# Interface changes in a minibinder against arylamine N-acetyltransferase

The binder covers a patch of loops and adjoining strands on arylamine N-acetyltransferase from Bacillaceae, where charged and hydrophobic side chains lie together. Every structure described here, and every gain, loss or tie in binding, is computed rather than measured.

Target sequence: MNTWISDYLQTLKLKQETPSRKYLKKIIRAHVRTFPFENVSKLLMHQQYKGSAPIPSIEKFLEDHWKYHTGGTCFALNSCLFDLLKSLGFKGHLIRPGEEHMAIILHDPETNGRLLYVDVGTTAPLFDPIPFHGRKHSIPPFAGEKLLFLPGEEFGEYTYIRVRGDQITDKKWTFSVFDQMKLEDFEPWVTLTFKKEALFMNVLRCQLWQPEKRRGLSLVNRKFTIRNGNGGVLTKILPNRNTLQQVLMDEFKMPKLPVTEALDILSDKGVDIFSENP

Starting 94-residue minibinder: SDIEEFLELLKRAYEAAEKIAEGKEDSDELKMIYKAFMIQLEKVDDDDVKELIEEALDFLEIILFKIELNGGIAESEDIDDLEELIKRVEEKEK

Structure prediction before any mutation:
Amino acid sequence: MNTWISDYLQTLKLKQETPSRKYLKKIIRAHVRTFPFENVSKLLMHQQYKGSAPIPSIEKFLEDHWKYHTGGTCFALNSCLFDLLKSLGFKGHLIRPGEEHMAIILHDPETNGRLLYVDVGTTAPLFDPIPFHGRKHSIPPFAGEKLLFLPGEEFGEYTYIRVRGDQITDKKWTFSVFDQMKLEDFEPWVTLTFKKEALFMNVLRCQLWQPEKRRGLSLVNRKFTIRNGNGGVLTKILPNRNTLQQVLMDEFKMPKLPVTEALDILSDKGVDIFSENP
Amino acid sequence: SDIEEFLELLKRAYEAAEKIAEGKEDSDELKMIYKAFMIQLEKVDDDDVKELIEEALDFLEIILFKIELNGGIAESEDIDDLEELIKRVEEKEK
Repeated sequence: MNTWISDYLQTLKLKQETPSRKYLKKIIRAHVRTFPFENVSKLLMHQQYKGSAPIPSIEKFLEDHWKYHTGGTCFALNSCLFDLLKSLGFKGHLIRPGEEHMAIILHDPETNGRLLYVDVGTTAPLFDPIPFHGRKHSIPPFAGEKLLFLPGEEFGEYTYIRVRGDQITDKKWTFSVFDQMKLEDFEPWVTLTFKKEALFMNVLRCQLWQPEKRRGLSLVNRKFTIRNGNGGVLTKILPNRNTLQQVLMDEFKMPKLPVTEALDILSDKGVDIFSENP
Repeated sequence: SDIEEFLELLKRAYEAAEKIAEGKEDSDELKMIYKAFMIQLEKVDDDDVKELIEEALDFLEIILFKIELNGGIAESEDIDDLEELIKRVEEKEK
């Protein structure tokens, strides 16, 4: 048995099971509650590599989580999950639904010829695999968000739309489920996310789902937000680094996340998250 | 009638799928027929006919997904589902 498969499952607090929709749901939900969407790891990797860094190996992804409570952005989160799913006997491929995004297409283990969308690398509440139909498919609202997959004009084309409240966000992606991508095909897009002007090189971001508490936690710079599953929102502006570290410890349960180092990297670039209006 | 239009389109889908399985055509005609079913589904008010159209769409989706993933090959057992649906509709029309 491959030791990283066992380590990954143990980190998720799951046992190995035969592929099924039920097992896939367990994996997705465990993954989003375990691994944060965060750019602290990205900032540190940029400093370590003095530029663009590769997508981490699964072993590094897991070791960094154990040591530092890291997760990653979409490329790390979805590529590592996809390798786990393949090793567990699921079949599928990667797609690029947005310019700088990666998602997973799986063959439905219970319906030959059907495909499922899986994405643990977004901050949207995608807790279940999403089947593709030629008809409009919406996901029940959670935490004030509604997600839509609209069929496009060509077979296998879909438009993903994320709606918050009554407003469509800027997350609107059109893609084909048949545009099979290999991991190396993402390298140019990974490189773009390390550019000086890239969003995740110029912000502090950490997001974690807590399905057992029916809520999501979001940190964007000094703005801490708790989003209740029913749509209620609590926002707190954090005044300094010590308070931000305390929130990571107390609310996220991630005391090892090297946020001080990430903030130092941002400050060295001229980004002071505490001098900005929220 | 709506059921007669559906049956005519379904027979065209079956013939197109057979030609793909024989290696004589690509999937373009079957994809056009899929779009035609989508248009029918939006026009038809009869719930029984809507249900039949949705069943045909489900079969075509499986066939087309497999063709796109397997290099243009249509499997005979998937095509049999279309033939069985044709038979069911023809029995109802008697």

Initially, binder helix 2 meets target E154 and F155, while helix 3 touches target residues including R114, L115, R135 and F178. All changes are in the binder, and each trial is built on and compared with the running best.

## Helix 3 and the edge of helix 2

In trial 1, K35R/E68L, predicted binding stays about level. Binder R35 trades a salt bridge with target E154 for a hydrogen bond to the E153 backbone. Binder L68 keeps target F178 and adds F155, with no evident net benefit. The starting design remains the running best.

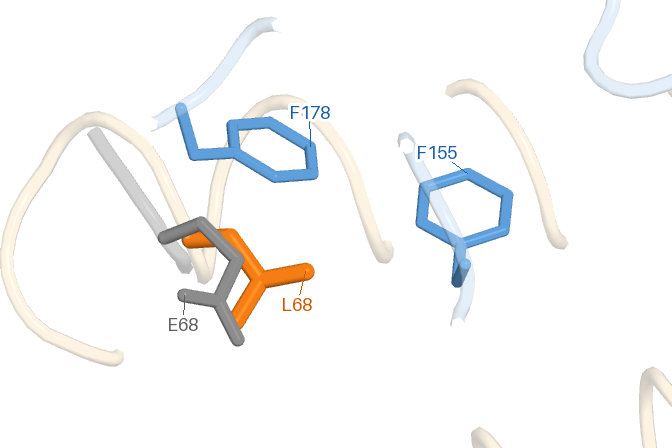
E68L beside target F155 and F178, with the old side chain gray, the new one orange and target residues blue. The close-ups each come from a single predicted structure, whose polar contacts are dashed; the description keeps to bonds found in a majority of the models.

Once E54W/D58E is in the sequence (trial 2), predicted affinity is higher. Binder E54 only grazes target R135, whereas W54 lies against R135 and P151, plausible partners for a broad ring. Binder E58 keeps the salt bridge to target R135, loses that to R114 and meets G134. The binder also shifts, adding helix 2 contacts. Both changes carry forward.

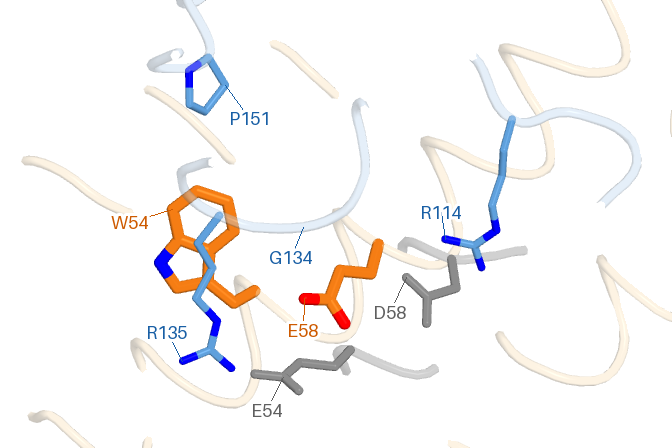
D58E and E54W with target R114, G134, R135 and P151.

According to the structural model, E58Q/E75F (trial 3) greatly decreases binding. Neutral binder Q58 loses target G134 and the R135 salt bridge, while F75, in a binder loop, finds no lasting partner. Helix 2 also loses contacts. The missing charge may contribute, and neither change is kept.

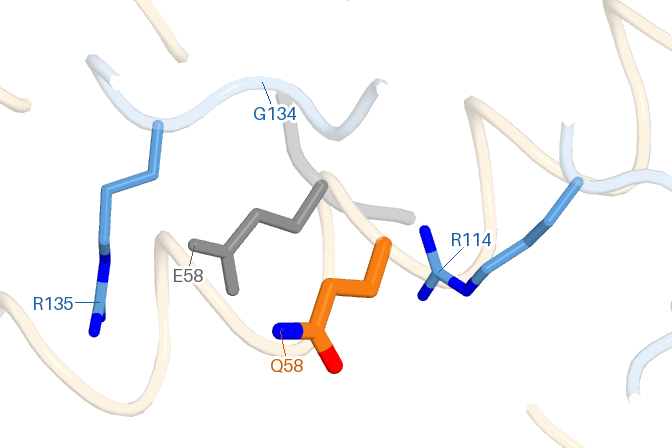
E58Q with target R114, G134 and R135.

## Helix 3 over the target's strands and loops

When it comes to F65T/L69F (trial 4), modelled binding gets better. The smaller binder T65 releases target F155 but retains G113, L115 and F178. Binder F69 exchanges target L115 for the strand residues H93 and H107, still touching F178. Aromatic bulk may fit better one turn along the helix. Both changes are kept.

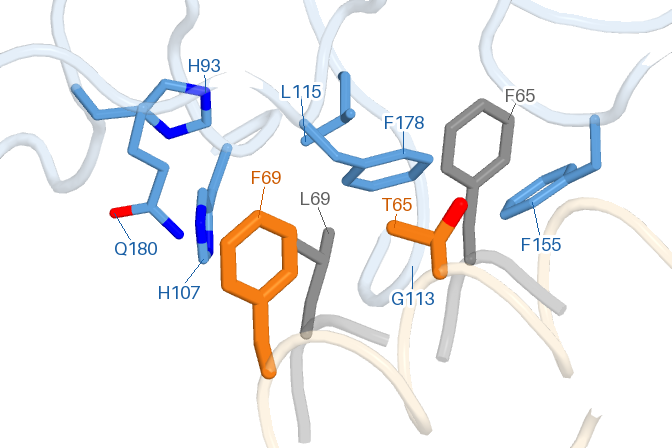
F65T and L69F with target H93, H107, G113, L115, F155 and F178.

If E61W/I62A/K66I is made (trial 5), binding is expected to be better. Binder W61 gives up a salt bridge with target R114 but nestles among F132, H133, G134, F155, G156, Y158 and V177, hydrogen bonding to the F132 backbone. Binder A62 and I66 both touch target G113. The enclosed indole is a plausible cause, though it is not tested alone. All three changes carry forward.

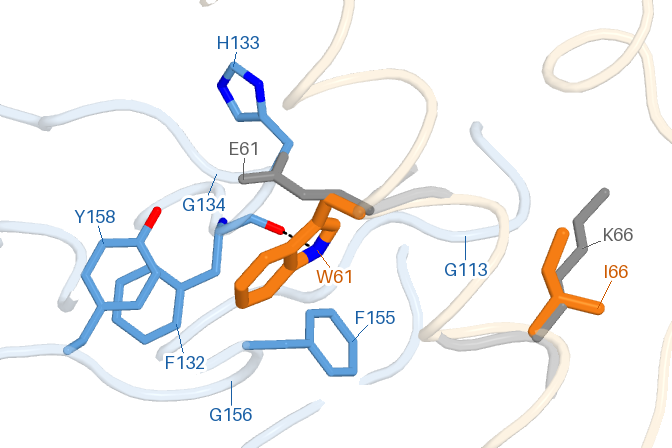
E61W and K66I with target G113, F132, H133, G134, F155 and Y158.

The I39T/A62S/L64T variant (trial 6) is predicted to bind more weakly than the running best. Binder T39 loses a marginal contact with target E153, and binder S62 only brushes target N112 and G113. Binder T64 still meets target F155, but offers it less nonpolar surface, which may matter. The changes are dropped.

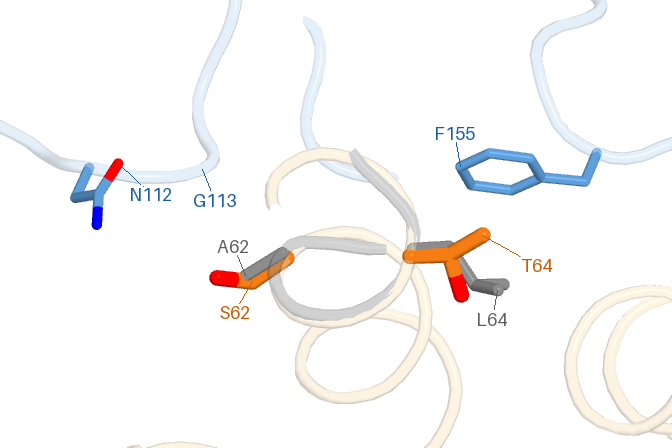
A62S and L64T with target N112, G113 and F155.

## The target's P151–F155 segment and its neighbors

With M38K/A62S (trial 7), computed binding goes down. Binder K38 replaces packing against target P151 and E153 with a hydrogen bond to the G152 backbone, and binder S62 bonds to the target N112 backbone. These polar contacts apparently do not repay the lost packing, and neither change is kept.

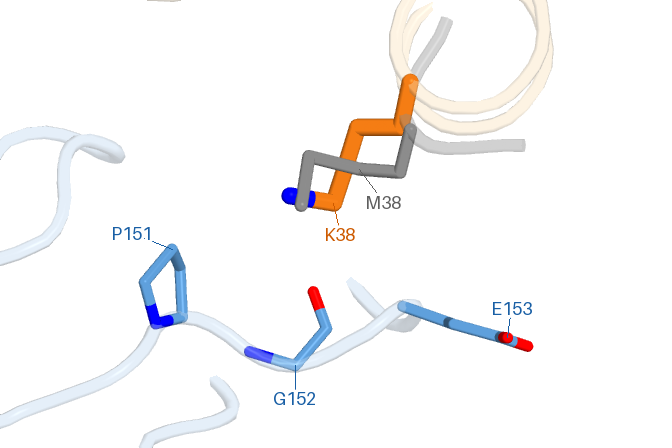
M38K with target P151, G152 and E153.

Once K35Y/W54L/I66K is in place (trial 8), predicted affinity is lower. Binder Y35 forfeits the salt bridge to target E154, and binder L54 no longer reaches target P151. New hydrogen bonds, from binder Y35 to the target F155 backbone and binder K66 to target N112, seem insufficient compensation. The running best stands.

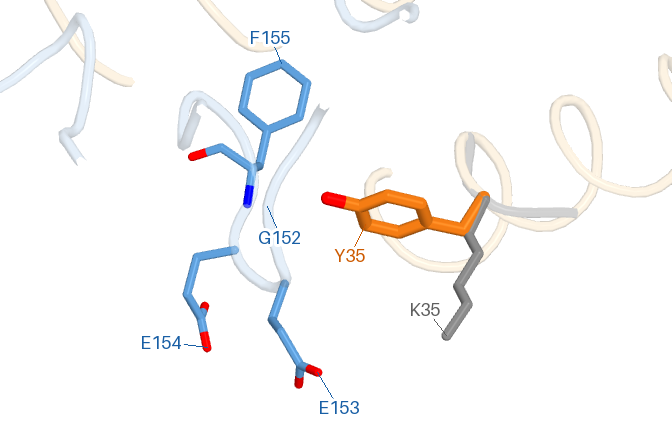
K35Y with target G152, E153, E154 and F155, the old binder superposed on the new pose.

According to the model, E42K/L57I (trial 9) increases binding. Neither original residue has a lasting target contact. Now binder K42 forms a salt bridge with target E153, complementing the acidic loop, and binder I57 rests against target G134. Binder W61 also gains a hydrogen bond to the target G113 backbone. The pair appears to widen the interface and carries forward.

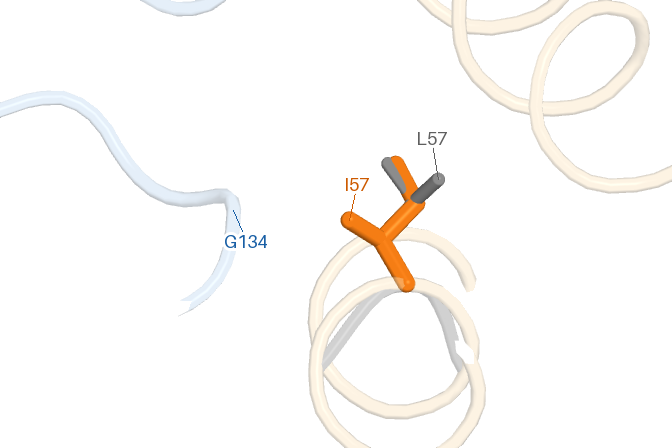
L57I beside target G134.

As for W54Y/W61F/F69L (trial 10), predicted binding stays roughly where it is. Binder Y54 loses target P151, binder F61 loses both backbone hydrogen bonds, and binder L69 loses target H93 and L115. A ring still lies against target F132, H133 and F155, but the contacts do not explain why these losses cost so little. The running best is unchanged.

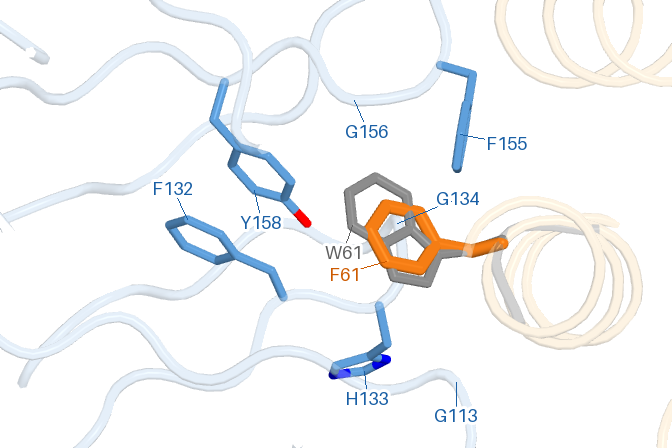
W61F with target G113, F132, H133, G134, F155 and Y158.

If K31R/M38F is made (trial 11), binding is expected to be comparable. Binder R31 still touches target F155, and binder F38 covers target P151 and E153 as methionine does. Similar chemistry with the same partners may explain the tie. Neither change is adopted.

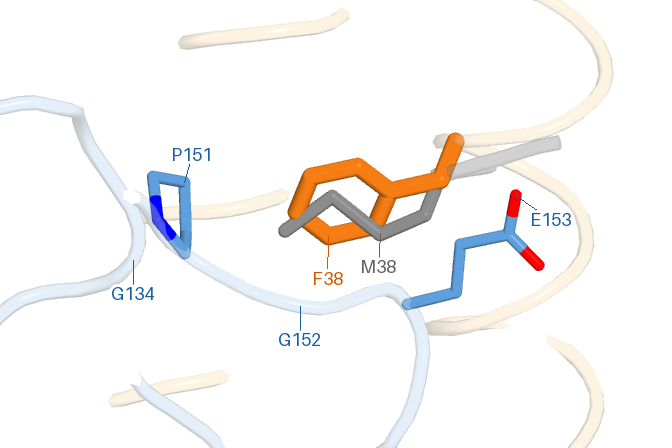
M38F with target G134, P151, G152 and E153.

The Y34A/I66T variant (trial 12) is predicted to bind far more weakly than the running best. Binder A34 lacks the ring that covers target E154 and F155, while binder T66 loses target N112 and scarcely reaches G113. Binder W61 also loses its backbone hydrogen bonds, suggesting that the loosening spreads. The variant is discarded.

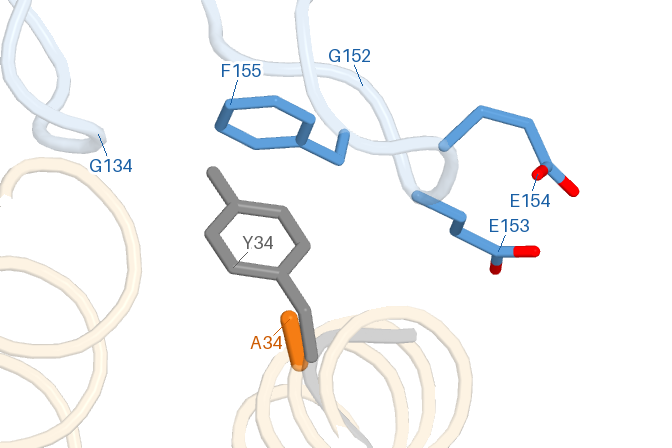
Y34A with target G134, G152, E153, E154 and F155.

With Y34H/W61N (trial 13), computed binding falls. Binder H34 keeps target F155 but loses E154. Binder N61 retains the hydrogen bond to the target F132 backbone, yet its packing shrinks to H133 and G134. Both smaller side chains probably leave surface uncovered, and neither is kept.

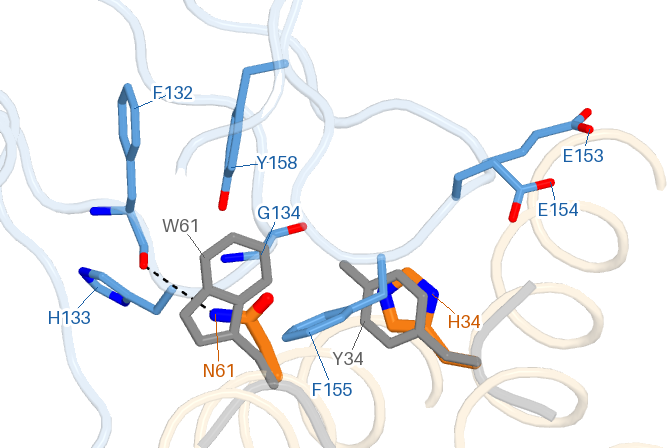
W61N and Y34H with target F132, H133, G134, E154, F155 and Y158.

## Helix 3 at the target's H133–R135 loop

Once Y34N/W54H/E58L is introduced (trial 14), predicted affinity is much lower. Binder N34 loses its hold on the target. Binder H54 and L58 both leave target R135, with H54 touching P151 and L58 touching P151 and Y158. The binder shifts and its K35 loses the salt bridge to target E154, so the cause is hard to localize. The running best stands.

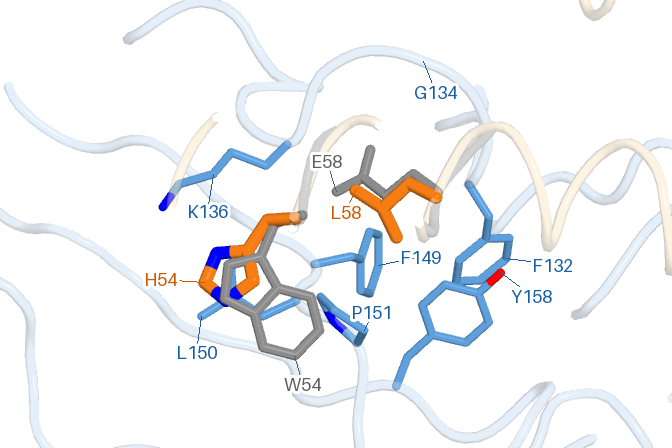
E58L and W54H with target F132, G134, P151 and Y158, the old binder superposed on the new pose.

In the model, E51A/E58S/E68D (trial 15) decreases binding. Binder positions 51 and 58 both lose salt bridges to target R135, although S58 hydrogen bonds to it. Binder D68 still meets target F178. Reduced charge pairing is a plausible explanation, and the changes are dropped.

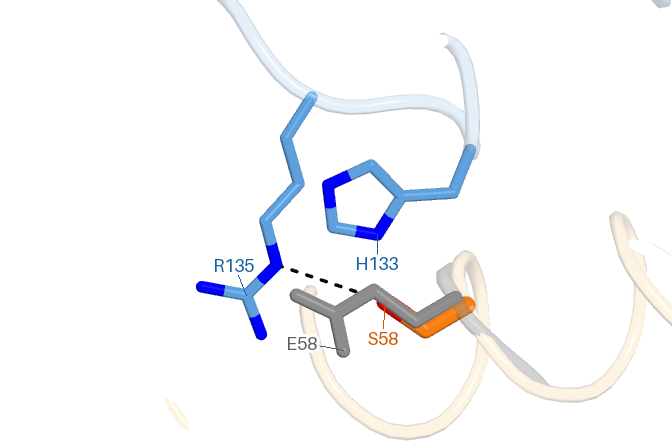
E58S with target H133 and R135.

When it comes to E58D/L64I (trial 16), modelled binding gets worse. Binder D58 hydrogen bonds to target H133 but loses the R135 salt bridge, while binder I64 keeps target F155. Aspartate does reach target R135 in the starting design, so any penalty for its shortness probably depends on the pose. Neither change is kept.

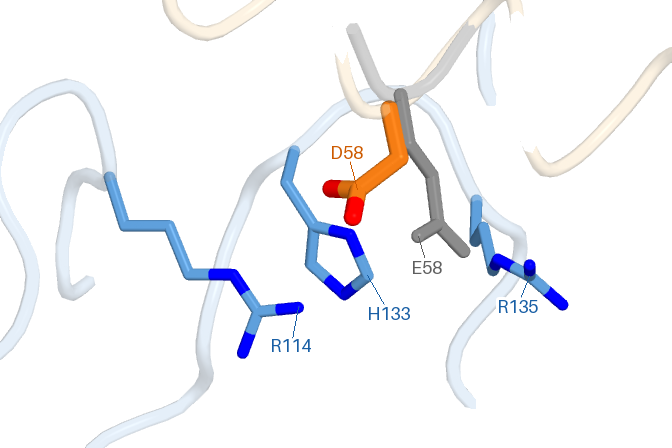
E58D with target R114, H133 and R135.

If W61Q/E68F is made (trial 17), binding is expected to be poorer. Binder Q61 hydrogen bonds to target Y158 and the G134 backbone but covers only H133 and F155, perhaps a poor exchange for the ring. Binder F68 keeps target F178, and binder E58 switches its salt bridge from target R135 to R114. The running best is retained.

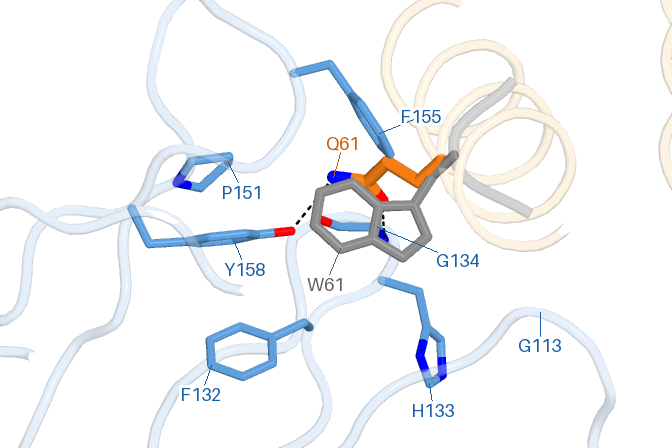
W61Q with target F132, H133, G134, F155 and Y158.

## The whole interface

The overall best design comes from trial 9 and carries E42K/E54W/L57I/D58E/E61W/I62A/F65T/K66I/L69F. It is predicted to bind far better than the start, and its interface is modelled with confidence.

Final sequence: SDIEEFLELLKRAYEAAEKIAEGKEDSDELKMIYKAFMIQLKKVDDDDVKELIWEAIEFLWAILTIIEFNGGIAESEDIDDLEELIKRVEEKEK

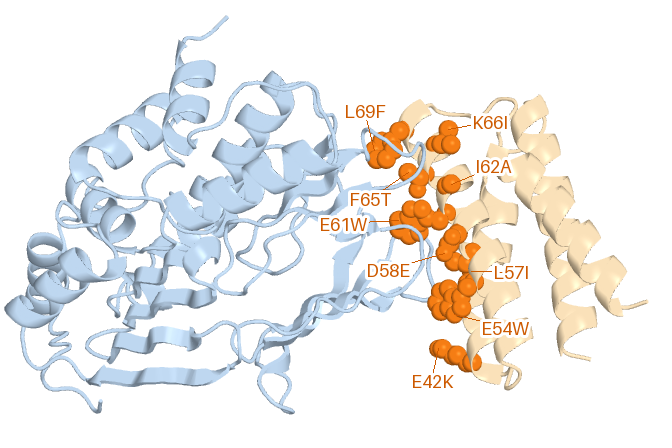
The final complex, with the target pale blue, the binder pale orange and side chains that differ from the start as orange spheres.

Because every trial combines changes, preferences at single positions are inferences. The predictions favor aromatic binder residues at 61, between target F132 and F155; at 34, over target E154 and F155; and at 54, against target R135. They also favor binder T65 paired with F69 near the target's strands, and nonpolar residues at binder positions 38, 57, 62, 64 and 66. Ring identity has some latitude, since the combination of Y54, F61 and L69 is tolerated.

Around this packing, the predictions favor complementary charges: binder E51 and E58 toward target R135, and binder K35 and K42 toward target E154 and E153. They disfavor small or polar replacements for binder Y34 and W61, replacing E58, and trading close nonpolar packing for isolated hydrogen bonds.